# Recognition of Pseudomonas nucleoside-diphosphate kinase by a minibinder

The target is nucleoside-diphosphate kinase from Pseudomonas: MSRNRTFILVKPDAVHRGLVGNIVSRFESCGFKFVAMKMIQMTDDIFYGLYPSIKGKVFHDQFYALMNSGPSVALVLEGHQAVKSAFDISGPSRSPELDTTNSIRKSFALWTGADVIHRADSVEDANAQIELVFTPQELFSYYKLGEEFTSQEAWDAYGSRWS

The starting binder, which serves as the first template: GEPIDPDEYLEAASFLLTMSELRGGEKLFTKEEFEEMYEEGEEAFKDHPELKEEFEEIMRKLENQ

Co-folded model of the target and the binder:
């Protein structure tokens, strides 16, 4: 069982387009447990923590200005292999099911707004980004129905306790 | 650590195109800056040919705003 946590940022373009609810719903319907959620205004610490390689590059000034042009929504999600699962769902409008149609995914990813989300690339990055954006008091511990089941065997064992 | 992260660059380019379009096709870069961005993209995507194609298509759309 490799339950972990991941970090997601709904960026200002998605907020401006009114997509926050759609994006949150996508993750919820996939079974992620929400540990934290807040609307934020970007800060320098957060910006450079999320995008360390952009500093000093040609994109920097415009990317910085536009990421600061409106709020973002930050999320912490928990689940079985949450970093990998959220990456697969979020990454430039891609999913594992589309790997055999890379040229279609490339064309599809070139429409406006395809990349409306920042997501962590690894467990190490996820932990750093969660700590960067959230205080411990903003992370919630609670029971989500069914979170302990990762297989039919575990579900069957849980169900036998009720008989 | 690589000096340029291809995922960061693709994310930045896609975001900038989206914001430019939301702002009525606002011109964000000079011709010289586009040339430099294509050069940065050569480095960022040298090991990622499918991402390079995505990046270059985004850049073409930004140039044609």
């Amino acid at each position: 069982m490799s339950r972990n946590r991941t970090f997601i940022l709904v960026k200002p373009d998605a907020v401006h387009r009114g997509l926050v609810g759609n994006i949150v719903s996508r993750f919820e319907s996939c079974g992620f447990k929400f540990v934290a959620m807040k609307m934020i205004q970007m800060t320098d610490d957060i910006f450079y923590g999320l995008y360390p390689s952009i500093k000093g590059k040609v994109f920097h000034d415009q990317f910085y200005a536009l990421m600061n042009s409106g709020p973002s929504v930050a999320l912490v999600l928990e689940g079985h292999q949450a970093v990998k699962s959220a990456f697969d769902i979020s990454g430039p409008s891609r999913s594992p099911e589309l790997d055999t149609t890379n040229s279609i995914r490339k064309s599809f990813a070139l429409w406006t707004g395809a990349d409306v989300i920042h997501r962590a690339d690894s467990v190490e990055d996820a932990n750093a980004q969660i700590e960067l954006v959230f205080t411990p008091q903003e992370l919630f511990s609670y029971y989500k129905l069914g979170e302990e089941f990762t297989s039919q065997e575990a579900w069957d064992a849980y169900g036998s306790r009720w008989s | 650590g690589e000096p340029i992260d291809p995922d960061e660059y693709l994310e930045a380019a896609s975001f900038l195109l989206t914001m430019s379009e939301l702002r009525g096709g606002e011109k964000l870069f000079t011709k010289e800056e586009f040339e430099e961005m294509y050069e940065e993209g050569e480095e960022a995507f040298k090991d990622h040919p499918e991402l390079k194609e995505e990046f270059e298509e985004i850049m073409r759309k930004l140039e044609n705003q």

All structures and binding effects described here are predicted by computation rather than measured.

## The beginning of helix 1

The first candidate carries D7K, and its predicted binding deteriorates sharply relative to the template. Binder Asp7 lies near the like charge of target Asp121, and the lysine that replaces it rests against that residue. Removing a repulsion would ordinarily help, so the local chemistry does not explain the loss. Farther along the helix, binder Phe15 and Thr18 lose touch with target Pro12 and Asp13, respectively.

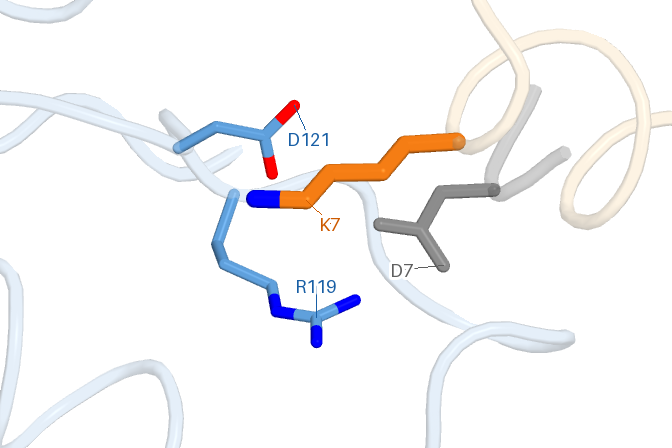
D7K beside target Arg119 and Asp121, with the old side chain in gray, the new one in orange and target residues in blue. Each close-up shows one of several predicted models, with close polar atoms joined by dashes; a bond that most other predictions lack is treated as absent in the text.

The combination of E8K, E11Q and the loop mutation F29M is predicted to weaken binding greatly. In the template, Glu8 hydrogen-bonds to target Ser53, Glu11 forms a salt bridge with target Lys11, and Phe29 lies against target Phe59 and Gln62. The candidate cannot be placed reliably on the target. Loss of the acidic anchors is a plausible cause, but the mutations cannot be judged separately.

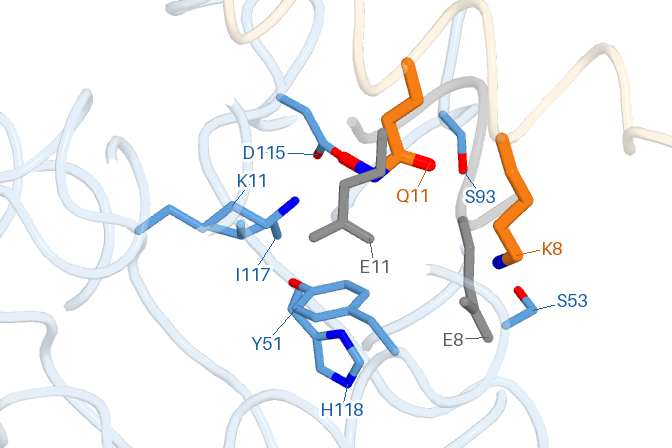
E11Q and E8K among target residues including Lys11, Tyr51, Ser53 and His118.

The modelled interaction between the target and the Y9E variant suffers badly. Binder Tyr9 lies against target Ile54, Lys57 and Phe59, whereas with glutamate no dependable binding mode emerges. A carboxylate probably suits this largely nonpolar surface poorly, despite the nearby lysine.

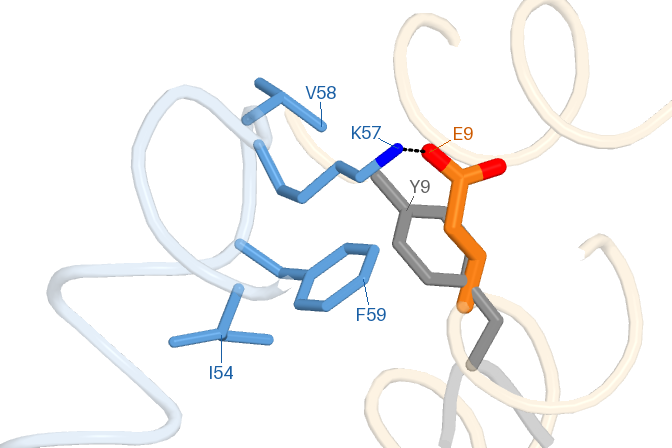
Y9E with target Ile54, Lys57, Val58 and Phe59.

## The margins of the interface

E21L, late in helix 1, seems to hurt predicted binding. Binder Glu21 has no consistent partner, while leucine reaches target Trp111 and the binder sits differently. The new hydrophobic contact may come at the expense of the original fit.

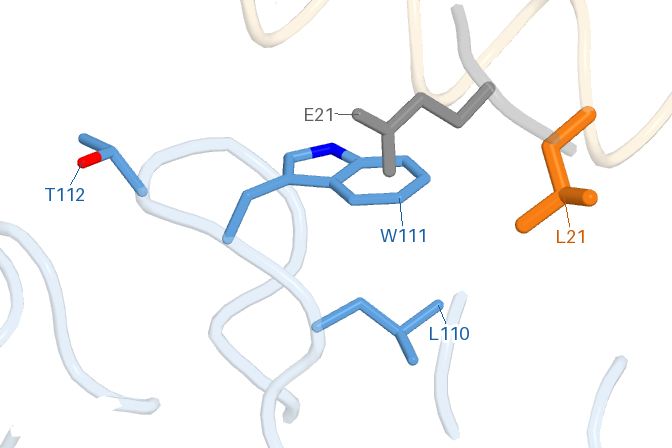
E21L with target Leu110, Trp111 and Thr112.

For the candidate combining E21D, F29Y and L51I, computed affinity declines steeply. In the template, Glu21 is unengaged, Leu51 in helix 3 only grazes target Arg94, and Phe29 meets target Phe59 and Gln62. The added hydroxyl at position 29 is therefore a suspect, but the complex is too uncertain to interpret and no mutation is isolated.

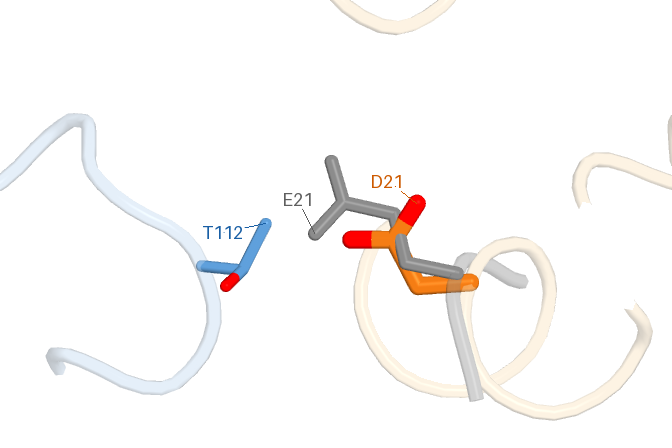
E21D near target Thr112, with the variant superimposed on the template's pose.

It would seem that E33Q, in helix 2, leaves predicted affinity about where it was. Glutamate and glutamine both lean on target Val58, a contact that apparently needs no charge. The starting binder remains the template.

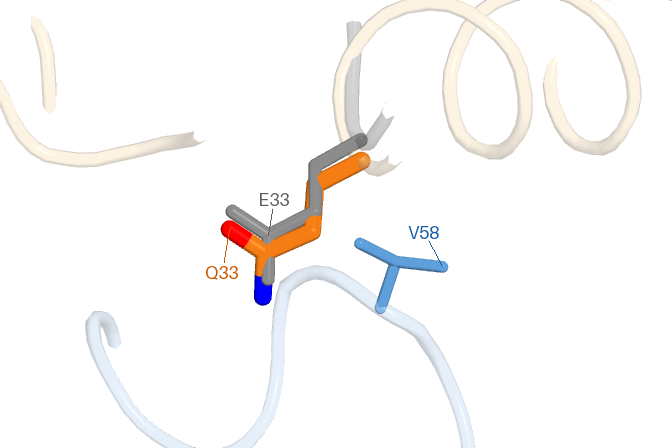
E33Q beside target Val58.

## Polar contacts along helix 1

With T18N, predicted binding improves relative to the template. Binder Thr18 simply rests against target Asp13. Asparagine keeps that contact and adds hydrogen bonds to target Asp13 and Arg94. An amide can both donate and accept hydrogen bonds, which probably suits this patch of mixed charge. This candidate becomes the template.

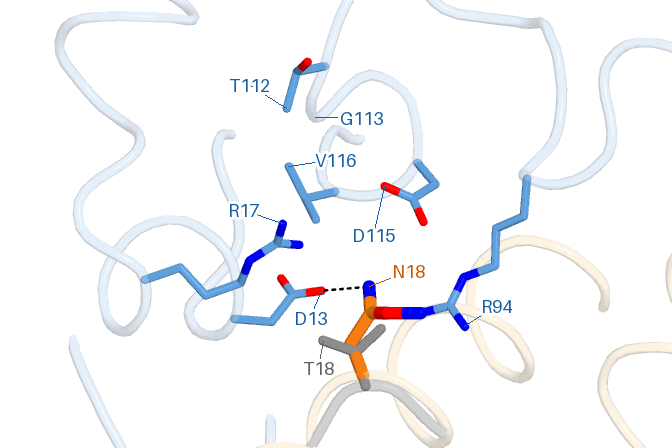
T18N among target residues including Asp13, Arg17, Arg94 and Asp115.

Together, D5N, D7K and S14Q are predicted to strengthen binding. In the binder's opening loop, Asn5 keeps the backbone hydrogen bond to target Ser53. The charges of binder Asp5 and Asp7 no longer face target Asp121, which Lys7 only brushes. Binder Gln14 settles against target Asp115, where serine made only glancing contact, and binder Asn18 gains a hydrogen bond to that residue's backbone. Some packing is lost at binder Glu8 and Tyr9.

Reduced repulsion and a closer fit may both contribute. However, D7K alone fares much worse in the starting binder, so charge relief is not a sufficient explanation. All three mutations pass into the template.

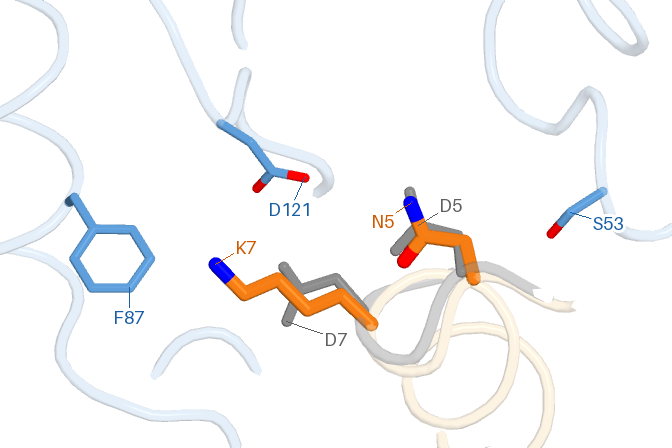
D5N and D7K with target Ser53, Phe87 and Asp121.

The computed interaction between the target and the L22Q variant suffers. Binder Leu22 lies against target Asp13 and Arg17. Glutamine hydrogen-bonds to the backbone of target Asp13 and exchanges Arg17 for His16, while binder Arg23 leaves target Leu66. The new bond may not repay the lost packing and the cost of removing water from an amide.

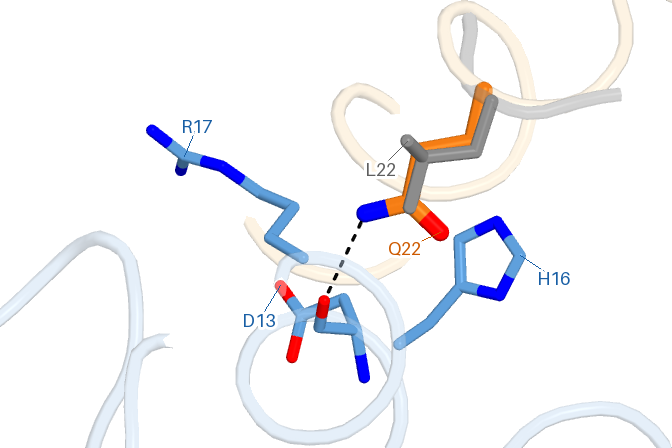
L22Q with target Asp13, His16 and Arg17.

The set E8Y, R23Q and E36M seems to hurt predicted binding severely. In the template, Glu8 hydrogen-bonds to the side chain and backbone of target Ser53, Arg23 meets target Leu66, and Glu36 meets target Val58. No trustworthy arrangement is found for the candidate. Both candidates that replace Glu8 fare badly, which hints at its importance, although each carries other mutations.

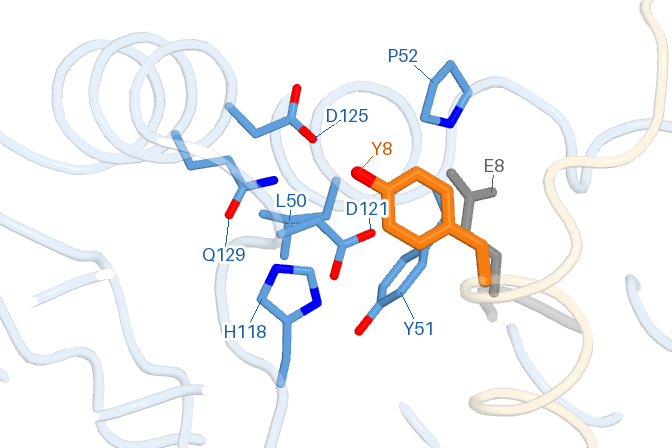
E8Y among target residues including Tyr51, Pro52, His118 and Asp121.

For the E11F variant, expected affinity declines sharply. Binder Glu11 pairs with target Lys11 and hydrogen-bonds to target Tyr51 and His118. Phenylalanine can do neither, which probably explains why the candidate finds no convincing position on the target.

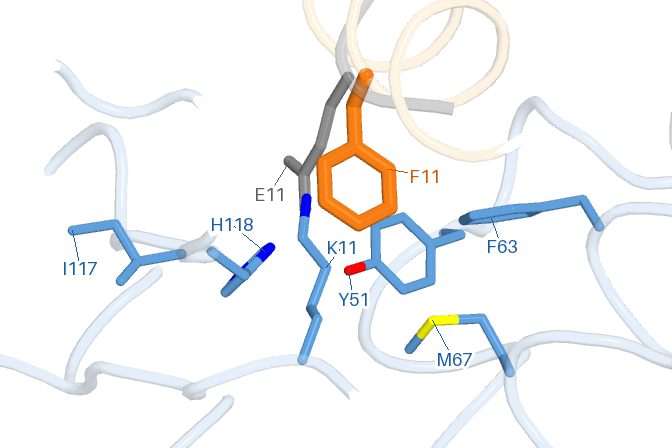
E11F superimposed on the template's pose, near target residues including Lys11, Tyr51 and His118.

## The nonpolar surface from target Val58 to Leu66

With I4V, Y9V and M19D, modelled binding deteriorates greatly. Binder Val4 keeps the contact with target Lys57 and adds Ser53, and binder Val9 still meets target Phe59. Binder Met19 spans target Asp13 and Leu66, but aspartate retains only Leu66, and binder Asn18 and Leu22 also lose their packing against Asp13. Repulsion between the aspartates is plausible, though the smaller side chains at positions 4 and 9 may share the blame.

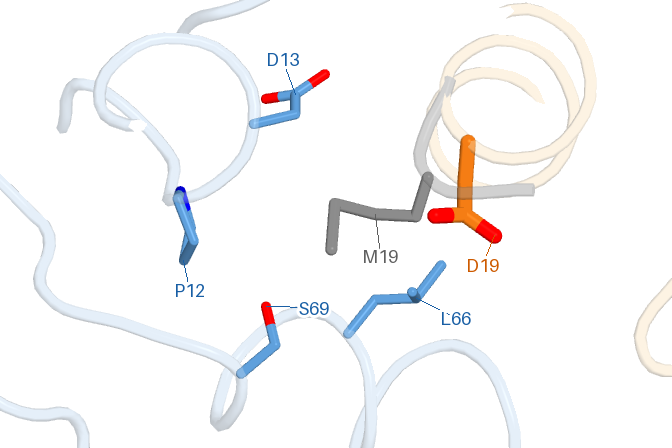
M19D with target Pro12, Asp13, Leu66 and Ser69.

L28K, in the loop after helix 1, is predicted to weaken binding greatly. Binder Leu28 nestles against target Gln62 and Leu66, and its backbone hydrogen-bonds to Gln62. Lysine scarcely reaches that glutamine, and binder Arg23 also parts from target Leu66. The leucine probably holds the loop against a surface that offers little to a charge.

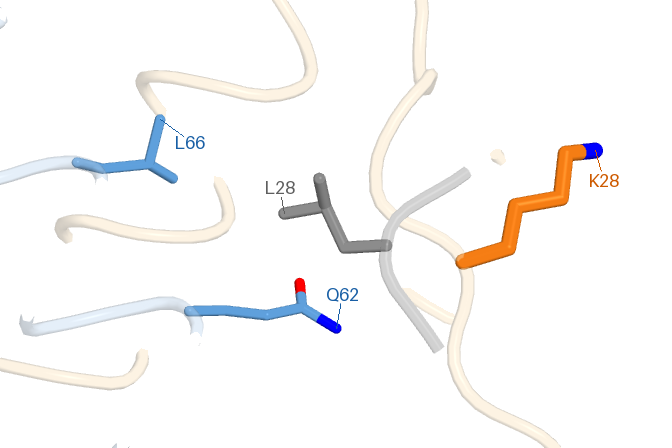
L28K with target Gln62 and Leu66.

The predicted interaction between the target and the M37W variant suffers heavily. From helix 2, tryptophan contacts target Val58 and Phe59 as methionine does, but binder Leu28 loses its packing against target Gln62. The rigid, bulky ring may disturb the neighboring fit, although the contacts hardly account for so large a loss.

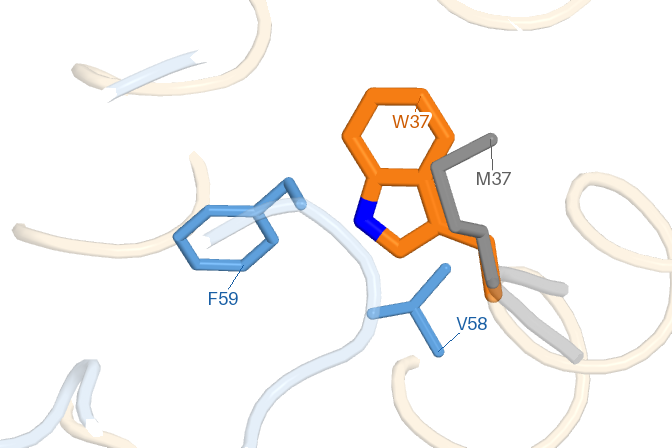
M37W with target Val58 and Phe59.

M19Y, in helix 1, seems to hurt computed binding badly. Tyrosine keeps methionine's contacts with target Asp13 and Leu66 and adds Pro12, and binder Glu54 gains a hydrogen bond to the backbone of target Ser93. However, binder Arg23 and Leu28 both lose target Leu66, and Leu28 no longer lies against target Gln62. The ring may make room for itself at its neighbors' expense.

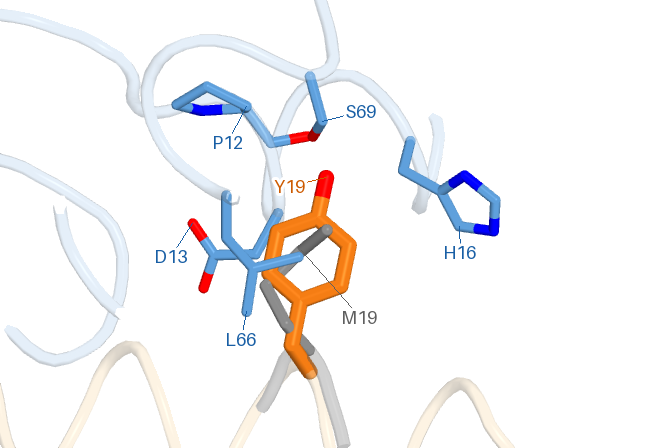
M19Y with target Pro12, Asp13, His16, Leu66 and Ser69.

It would seem that A12G, also in helix 1, leaves predicted affinity essentially unchanged. The methyl group of binder Ala12 touches target Phe59 and Phe63, which glycine only skims. That packing apparently contributes little, and the template keeps its alanine.

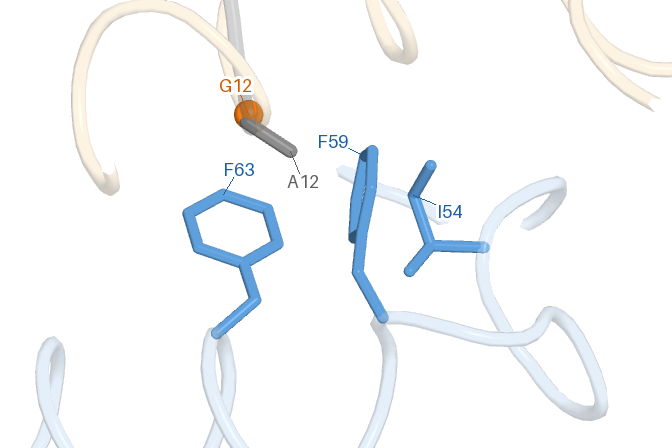
A12G with target Ile54, Phe59 and Phe63.

## The interface as a whole

The best design carries D5N, D7K, S14Q and T18N. Its interface is modelled with confidence, and it is predicted to bind far better than the starting binder.

Its sequence is: GEPINPKEYLEAAQFLLNMSELRGGEKLFTKEEFEEMYEEGEEAFKDHPELKEEFEEIMRKLENQ

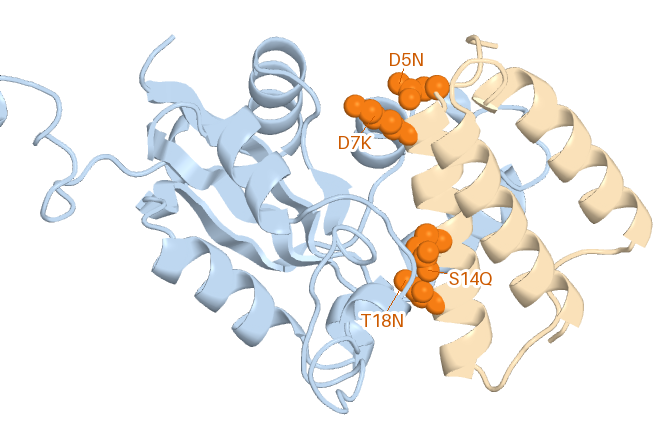
The final complex, with the target in pale blue, the binder in pale orange and the side chains that differ from the start as orange spheres.

The predictions favor a binder whose first helix combines polar anchors with close nonpolar packing. The clearest anchor is Glu11, facing target Lys11, Tyr51 and His118. Glu8, facing target Ser53, is probably another. An amide at position 18 suits the region around target Asp13 and Asp115, while binder Asn5, Lys7 and Gln14 are supported only as a group.

For packing, the predictions favor Tyr9, flexible methionines at positions 19 and 37, and leucines at 22 and 28. Binder Phe15, Leu16 and Phe29 also cover the target's nonpolar surface, though none is tested alone. Positions 12 and 33 tolerate the modest changes tried.

The changes to avoid are removal of the acidic anchors, charges at packing positions such as 9 and 28, large rings in place of the methionines, and leucine at position 21. An added contact is not expected to help when it displaces the packing around it.